The target, a winged helix-turn-helix domain-containing protein from Collinsella (possibly just one domain of it): MHEWHLQATREAWHRASLETTYRELSDKDIEFLLAMPPDSGPSRVSEIAKRMGVASNYASQYKRRLLEDGVIGERGRGLVGFDIPAFREFLNEKAF

The starting binder, a 112-residue nanobody: EVQLVESGGGLVQAGGSLRLSCVASGIGYNGFIMAWYRQPPGNERDWVATISSKIILYADSVKGRFTVSRDNAKNTLYLQMNSLEPEDTATYYCWDFLRQIWGQGTLVTVSS

Folding the sequences together gives this model.
Amino acid sequence: MHEWHLQATREAWHRASLETTYRELSDKDIEFLLAMPPDSGPSRVSEIAKRMGVASNYASQYKRRLLEDGVIGERGRGLVGFDIPAFREFLNEKAF
Amino acid sequence: EVQLVESGGGLVQAGGSLRLSCVASGIGYNGFIMAWYRQPPGNERDWVATISSKIILYADSVKGRFTVSRDNAKNTLYLQMNSLEPEDTATYYCWDFLRQIWGQGTLVTVSS
């Protein structure tokens, strides 16, 4: 199977589930996503927690949920990043 | 092509106030999540505030003193800075979440 077939299928699957996933996110889940640093590199969970104004262990429960939903992925110890290329566009459109 | 242009920076005494503006150019601008950052001289760029339609987040160092807002009809993001301190001296940048682009910055200098 060509790489673009796999990518297109993954994107279609994620787009089909994006609205349902987004509607189930809490205000704090959204704060976590908005607190991710803007740079292209991975986001440090401790910095996300700082921007949310919470302790790191508190932020970790939102990290775990967002990982399970496939919105973000791990990039190393204490690091996360967006896993879905279109999710930034989707989140911007839903701009609570 | 979308560009962000900050303005309103200048020299102000400690305790004073300034209002910064960031105008987004481009017909049909659709950046609904935006942020302010600042870079003190010789230091890294620090996060100041992020705004969406419902959620506004502030850095602890500015909370209670700074207010972010925007006027969607004018595609303009504002930062009202009150009770300014010398530690607030920095070049202030606006940032568009969707496009991950920066403005050119506007310099704020707070004298003691």
């Amino acid at each position: 199977m060509h790489e673009w077939h796999l990518q297109a299928t993954r994107e279609a699957w994620h787009r089909a589930s994006l609205e349902t996933t987004y509607r189930e996110l809490s205000d704090k889940d959204i704060e976590f996503l908005l607190a991710m640093p803007p740079d292209s590199g991975p986001s440090r969970v401790s910095e996300i927690a700082k921007r949310m104004g919470v302790a790191s262990n508190y932020a970790s429960q939102y990290k775990r949920r967002l990982l399970e939903d496939g919105v973000i992925g791990e990039r190393g110890r204490g690091l996360v990043g967006f896993d879905i290329p279109a999710f930034r566009e989707f989140l911007n459109e839903k701009a609570f | 092509e979308v560009q962000l242009v900050e303005s309103g920076g200048g020299l102000v005494q400690a305790g004073g106030s300034l209002r910064l503006s960031c105008v987004a150019s481009g017909i049909g601008y659709n950046g609904f999540i935006m942020a302010w950052y600042r870079q003190p001289p010789g230091n890294e760029r620090d996060w100041v505030a992020t705004i969406s339609s419902k959620i506004i987040l502030y850095a602890d160092s500015v909370k209670g003193r700074f207010t972010v807002s925007r006027d969607n009809a004018k595609n303009t993001l504002y930062l009202q800075m009150n009770s300014l301190e010398p530690e607030d001296t920095a070049t202030y940048y606006c940032w568009d979440f969707l496009r991950q682009i920066w403005g050119q910055g506007t310099l704020v200098t707070v004298s003691s």

The site was mostly helical. In the starting design, the binder's CDR1 lay against target Asn92, CDR2 reached from Glu31 to Phe96, CDR3 sat by Arg88, and framework residues met Pro38 and Arg51. Positions are numbered sequentially along each chain, without an antibody numbering scheme. All structures and binding effects here were computed, not measured, and may be mistaken.

The first round made two changes to the binder, p.Lys54Val + p.Trp95Leu. Lys54, in CDR2, had rested on target Phe96 and shared a backbone hydrogen bond with it, while framework Trp95 had covered target Pro38. The pair was predicted to weaken binding greatly and was dropped. The model could not place this binder reliably. Both side chains had shrunk, and either could have been responsible.

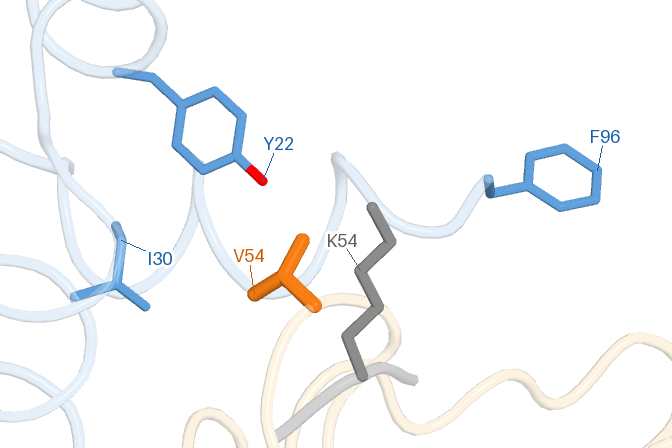
The p.Lys54Val change near target Tyr22, Ile30 and Phe96, with the old side chain gray, the new one orange and target residues blue. Dashes in these pictures mark polar contacts in a single prediction; a bond that most other predictions lack is treated as absent in the text.

Round two tried p.Lys54Trp on the starting design, again replacing the lysine beside target Phe96. The result was a better predicted binder and became the best design so far. Trp54 left Phe96, hydrogen-bonded to target Tyr22 and nestled among Tyr22, Ile30, Leu34, Leu91, Lys94 and Ala95. An indole ring offers a broad nonpolar face and an NH donor, which probably suited this largely hydrophobic pocket. That apparently outweighed the backbone hydrogen bonds lost at binder Ile33 and Ser53, and Ile55's lost contact with target Ile30.

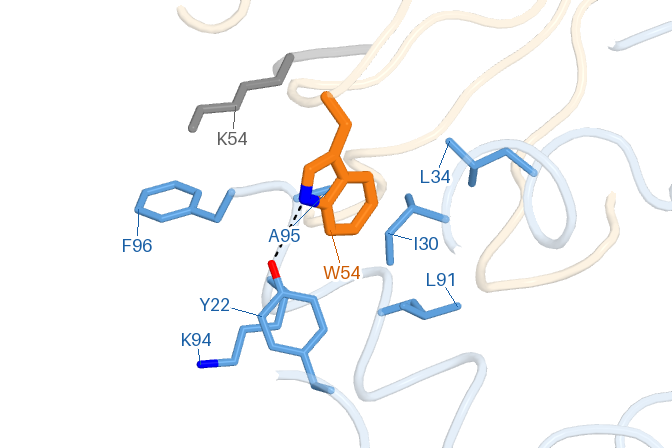
The p.Lys54Trp change with target Tyr22, Ile30, Leu34, Leu91 and Phe96.

In CDR3, Phe97 had been lying against target Arg88 and Leu91 when round three introduced p.Phe97Trp. The modelled interaction got stronger, and this change was carried forward alongside Trp54. Trp97 retained both partners and also reached target Leu34 and Phe82. The larger ring system likely covered hydrophobic surface beyond the reach of phenylalanine.

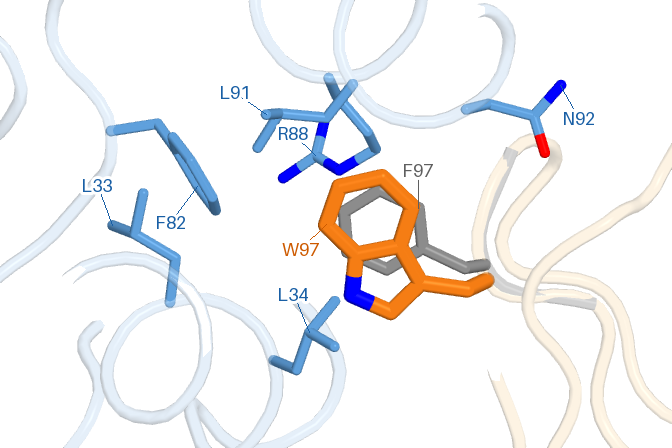
The p.Phe97Trp change with target Leu34, Phe82, Arg88 and Leu91.

Round four turned to CDR1 with p.Phe32Val. The phenylalanine had touched target Asn92, Ala95 and Phe96, and its backbone had hydrogen-bonded to Asn92. This change was computed to be unfavorable and was not kept. Val32 preserved the hydrogen bond but no longer packed against Asn92. Binder Asn30 picked up a contact with Phe96, which seemingly could not make up for the missing ring.

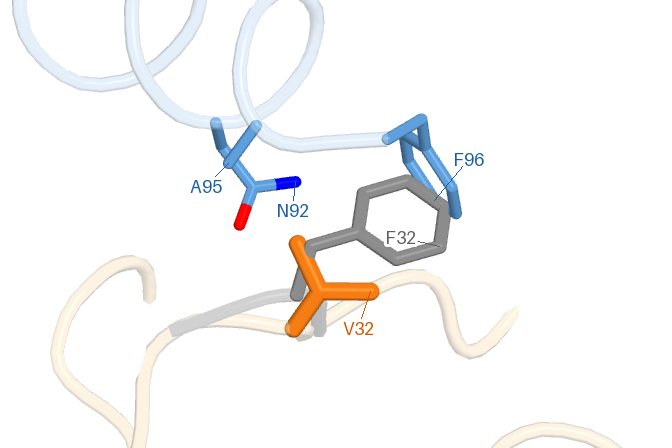
The p.Phe32Val change with target Asn92, Ala95 and Phe96.

Next came p.Ile33Leu, at the neighboring CDR1 residue, which had sat against target Leu34 and Ala95. By the model, this variant was far less likely to bind, and it was discarded. No dependable bound structure emerged, so there were no new contacts to read. Leucine matches isoleucine in size and hydrophobicity but branches one carbon farther from the backbone, so exact shape may have mattered here.

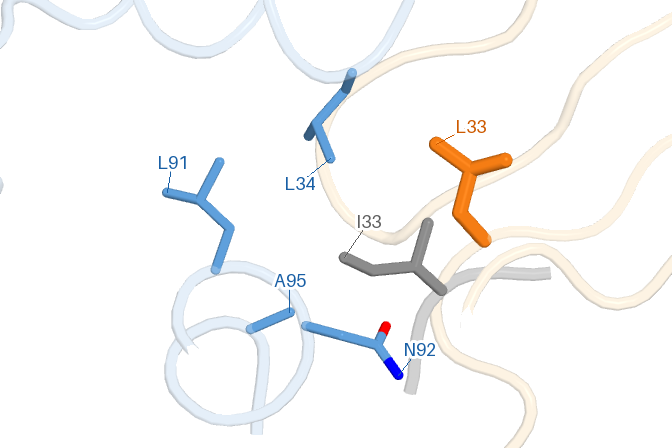
The p.Ile33Leu change with target Leu34, Leu91, Asn92 and Ala95.

Round six combined p.Ile55Thr + p.Leu57Tyr in CDR2, where both original side chains had leaned on target Glu31. The combination was a much poorer predicted binder and was set aside. Tyr57 still met Glu31, but Thr55 had no lasting contact with the target. New interactions elsewhere, including a salt bridge between binder Asp46 and target Lys50, did not rescue it. Lost nonpolar packing at position 55 was one possible cause, though neither change was tested alone.

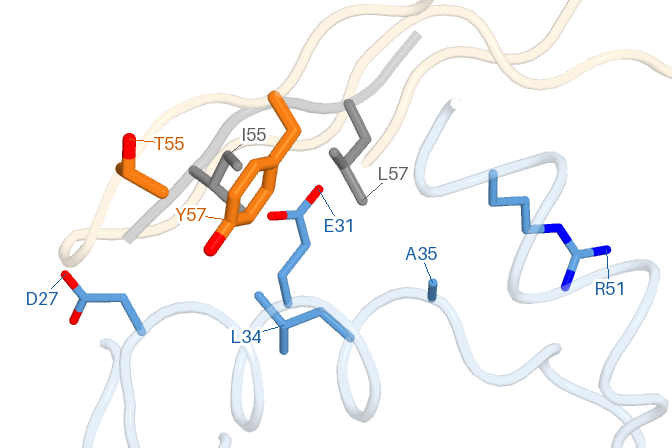
The p.Ile55Thr + p.Leu57Tyr changes with target Glu31, Leu34 and Ala35.

In round seven, p.Trp54Val replaced the tryptophan that had occupied the pocket around target Tyr22, Ile30 and Leu34. The modelled interaction got much weaker, so Trp54 stayed. The valine variant had no trustworthy docked position. Although hydrophobic, valine was probably too short to fill the pocket, and its side chain could offer Tyr22 no hydrogen bond.

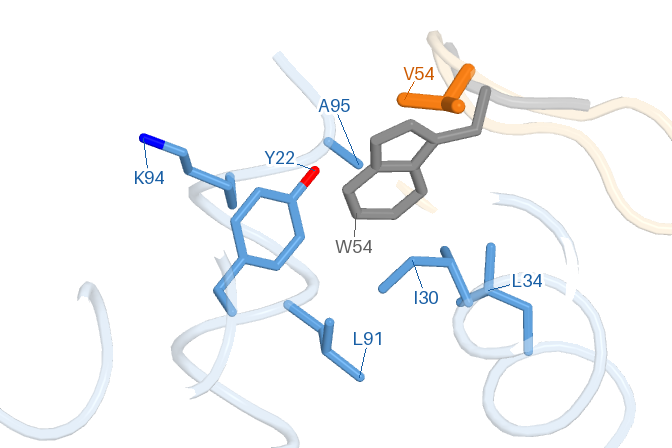
The p.Trp54Val change with target Tyr22, Ile30, Leu34 and Leu91.

Gly31 in CDR1 had only grazed target Asn92, and round eight gave it a side chain with p.Gly31Gln. This was predicted to weaken binding and was rejected. Gln31 reached target Phe96, but its binder neighbors Asn30 and Phe32 both lost their backbone hydrogen bonds to Asn92. Glycine can adopt backbone angles that other residues resist, and that freedom may have helped the loop line up with the target.

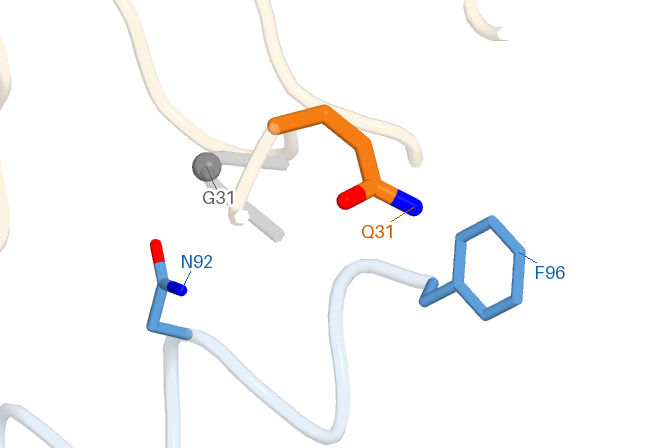
The p.Gly31Gln change with target Asn92 and Phe96.

Round nine tested p.Trp54Met, again exchanging the ring that had packed in the target's pocket and hydrogen-bonded to Tyr22. The change was computed to be strongly unfavorable and went no further. Met54 still touched target Tyr22, Ile30, Leu34 and Ala95, but lost Leu91, Lys94 and the hydrogen bond. Binder Ile33 and Ser53 gained interactions nearby, yet a slender, flexible chain was apparently a poor substitute for a broad, rigid ring.

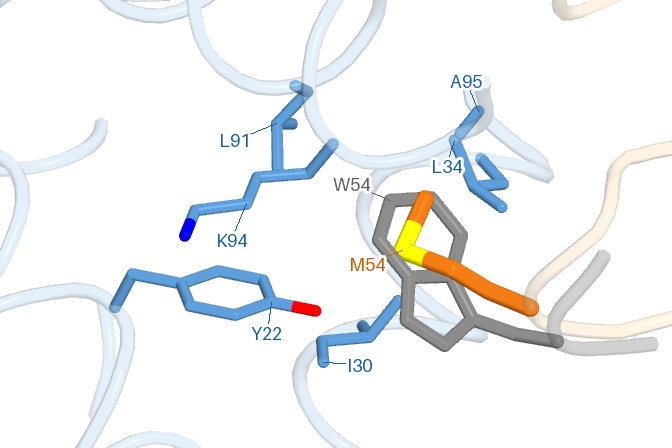
The p.Trp54Met change with target Tyr22, Ile30, Leu34, Leu91 and Lys94.

Round ten paired p.Gly31Asp + p.Trp95Tyr. The glycine had brushed target Asn92, and the framework tryptophan had rested on target Pro38. This variant was much less likely to bind, by the model, and was abandoned. Asp31 still barely met Asn92, while Tyr95 stayed on Pro38 and added a hydrogen bond to its backbone. These contacts did not explain the decline, and the cost could not be divided between the two changes.

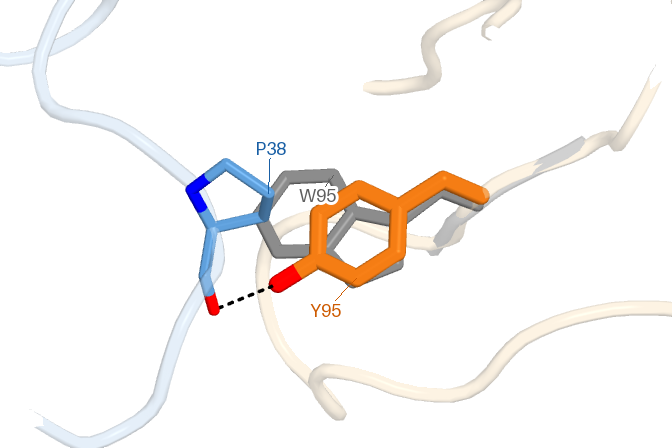
The p.Trp95Tyr change beside target Pro38.

With p.Trp54Arg, round eleven put a long, positively charged side chain where the indole had contacted target Tyr22, Leu34, Leu91 and their neighbors. It was predicted to weaken binding sharply, and the tryptophan was retained. The model found no convincing complex. Arginine is large and can donate hydrogen bonds, but burying its charge among mostly nonpolar residues would likely have been costly.

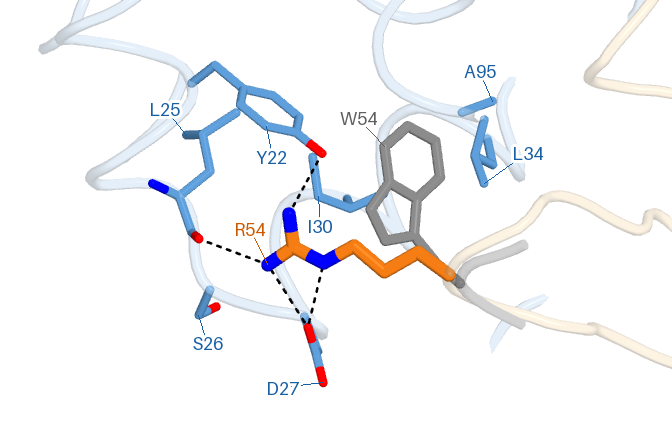
The p.Trp54Arg change with target Tyr22, Asp27, Ile30 and Leu34.

Round twelve made p.Ile33Val in CDR1, removing one carbon from the side chain that had touched target Leu34 and Ala95. This was a poorer predicted binder and was not adopted. Val33 held on to Leu34 but lost Ala95, and binder Trp54 lost its hydrogen bond to target Tyr22. Valine shares isoleucine's branching near the backbone, perhaps why it fared less badly than leucine, but it seemed too short to complete the packing.

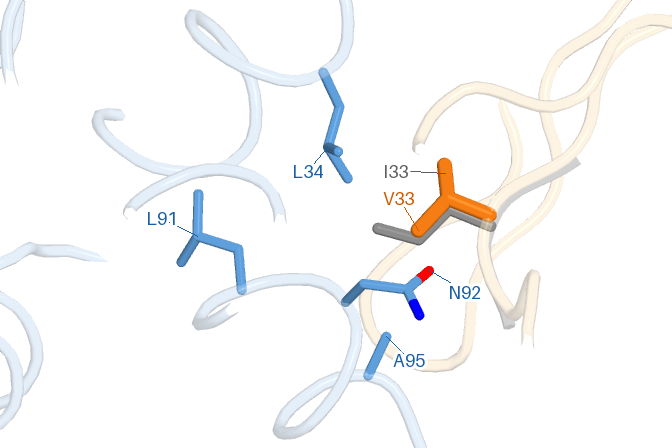
The p.Ile33Val change with target Leu34 and Ala95.

The changes in round thirteen were p.Asn30Asp + p.Phe32Ile. Both original CDR1 residues had made backbone hydrogen bonds to target Asn92, and Phe32 had also lain against Asn92, Ala95 and Phe96. The modelled interaction got weaker, and the pair was dropped. All of those contacts survived, so they offered no clear explanation. The added negative charge or the loss of the aromatic ring could each have contributed.

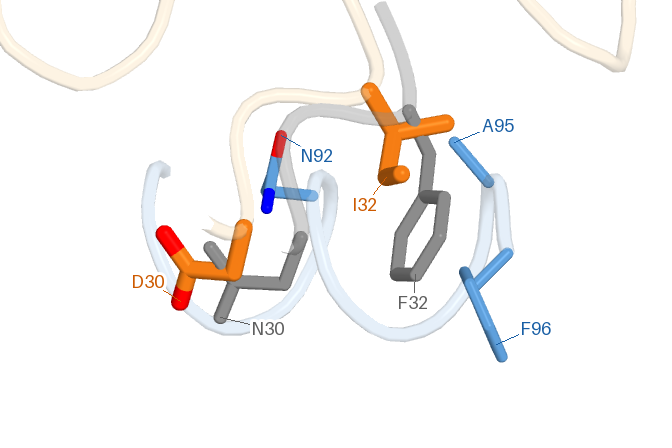
The p.Asn30Asp + p.Phe32Ile changes with target Asn92, Ala95 and Phe96.

Round fourteen altered CDR3 with p.Arg99Tyr + p.Gln100Thr. Arg99 had made no consistent contact with the target, and Gln100 had touched target Asp39. Together they were predicted to strengthen binding, and both joined Trp54 and Trp97 in the best design so far. Tyr99 had no stable partner either, and Thr100 only skimmed target Pro38 and Arg88. Elsewhere, binder Ile33 gained packing against target Asn92, and Trp97 gave up Leu91 while forming a hydrogen bond to the backbone of Arg88. The benefit may therefore have been indirect, through a repositioned loop, and neither change could be credited alone.

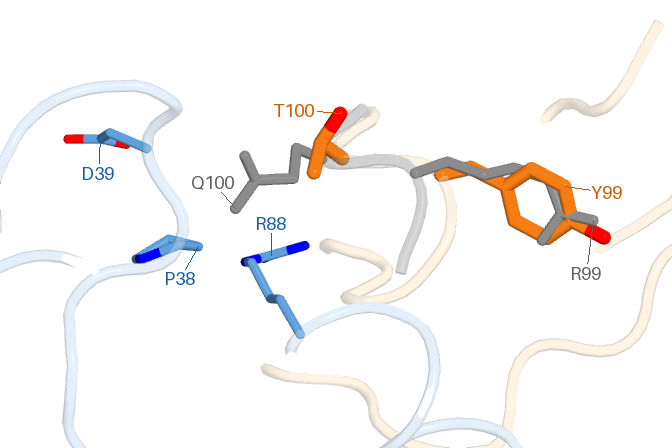
The p.Arg99Tyr + p.Gln100Thr changes with target Pro38, Asp39 and Arg88.

Round fifteen brought p.Ile33Thr + p.Ser53Gly. By then Ile33 in CDR1 had been contacting target Leu34, Leu91, Asn92 and Ala95, while Ser53 in CDR2 had touched Ala95 and hydrogen-bonded to its backbone. The pair was computed to be highly unfavorable and was discarded. The binder's placement became too uncertain to interpret. Threonine brought polarity to a largely nonpolar spot and glycine removed a hydroxyl, so either or both may have hurt.

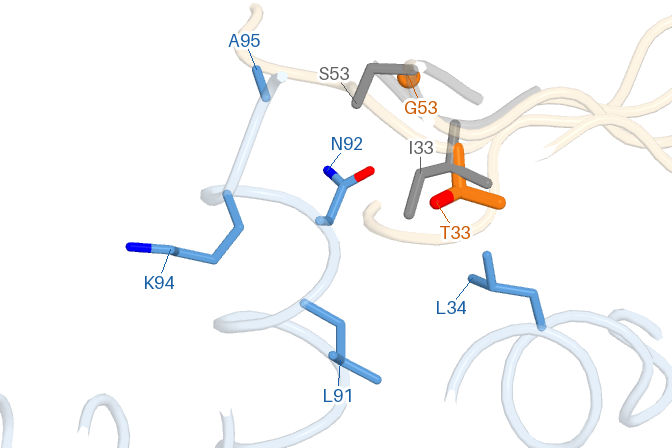
The p.Ile33Thr + p.Ser53Gly changes with target Leu34, Leu91, Asn92 and Ala95.

In round sixteen, p.Phe32Ile + p.Trp97Tyr changed CDR1 and CDR3 together. Phe32 had covered target Asn92, Ala95 and Phe96. Trp97 had packed against target Leu34, Phe82 and Arg88, and had hydrogen-bonded with Arg88. This was a far poorer predicted binder and was not kept. Ile32 maintained the old contacts and binder Ile33 gained a backbone hydrogen bond to Asn92, but Tyr97 lost Phe82 and the hydrogen bonding with Arg88. Those losses plausibly accounted for part of the decline.

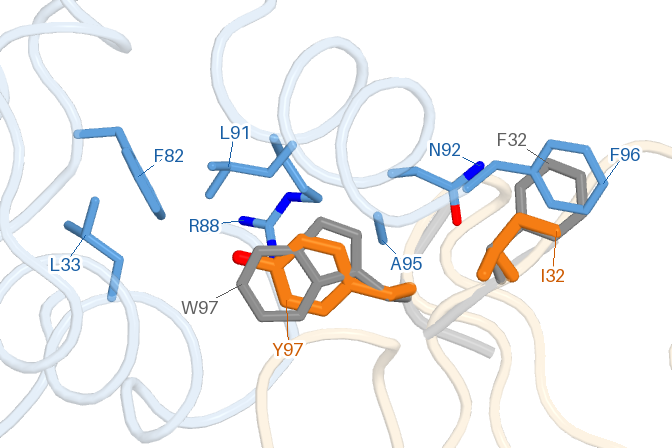
The p.Phe32Ile + p.Trp97Tyr changes with target Phe82, Arg88, Asn92 and Phe96.

Round seventeen tried p.Trp97Tyr alone, replacing the same ring beside target Leu34, Phe82 and Arg88. The variant was less likely to bind, by the model, so Trp97 remained. Tyr97 kept Leu34 and Arg88, including its own backbone's hydrogen bond to Arg88, and traded the bond to Arg88's backbone for one to that of target Leu33. Like phenylalanine earlier, it missed Phe82, suggesting that tryptophan's reach mattered. The decline was milder than in round sixteen, implying that p.Phe32Ile had carried its own cost there.

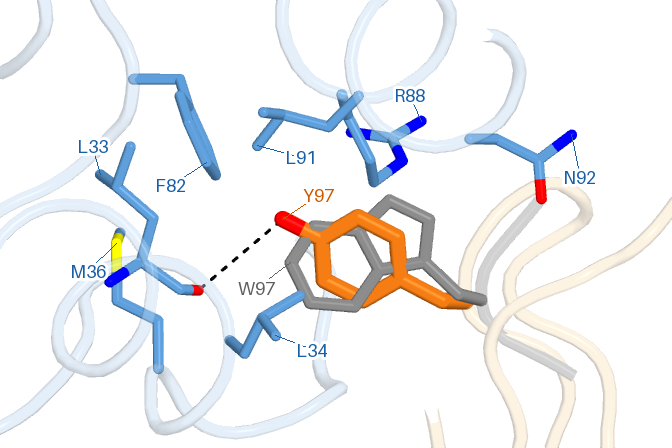
The p.Trp97Tyr change with target Leu33, Leu34, Phe82 and Arg88.

The best design overall came from round fourteen and carried p.Lys54Trp + p.Phe97Trp + p.Arg99Tyr + p.Gln100Thr. It was a far better predicted binder than the starting nanobody, with a confidently modelled interface.

Its sequence: EVQLVESGGGLVQAGGSLRLSCVASGIGYNGFIMAWYRQPPGNERDWVATISSWIILYADSVKGRFTVSRDNAKNTLYLQMNSLEPEDTATYYCWDWLYTIWGQGTLVTVSS

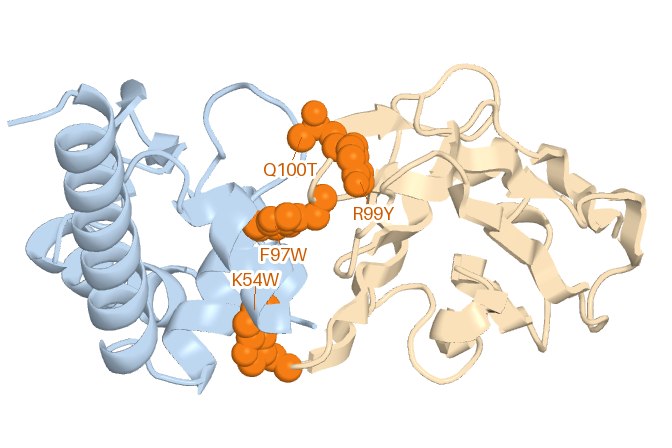
The final complex, with the target pale blue, the binder pale orange and side chains that differ from the start shown as orange spheres.

Against this target, the predictions favored two binder tryptophans on the hydrophobic surface around target Leu34: one at position 54, filling the pocket and hydrogen-bonding to target Tyr22, and one at 97, reaching target Phe82 and Arg88. In CDR1, they favored isoleucine's particular shape at 33, an aromatic ring at 32 and glycine at 31, with the loop's backbone bonded to target Asn92. Tyr99 and Thr100 were favored as a pair, despite little direct contact.

Binder Ser53 on target Ala95, Ile55 and Leu57 on Glu31, and Trp95 on Pro38 looked worth preserving, although they were only changed in combinations. The predictions argued against smaller or charged side chains at 54, single rings at 97 and even close relatives of isoleucine at 33. An added hydrogen bond or salt bridge was no guarantee of better predicted binding, especially when packing was lost elsewhere.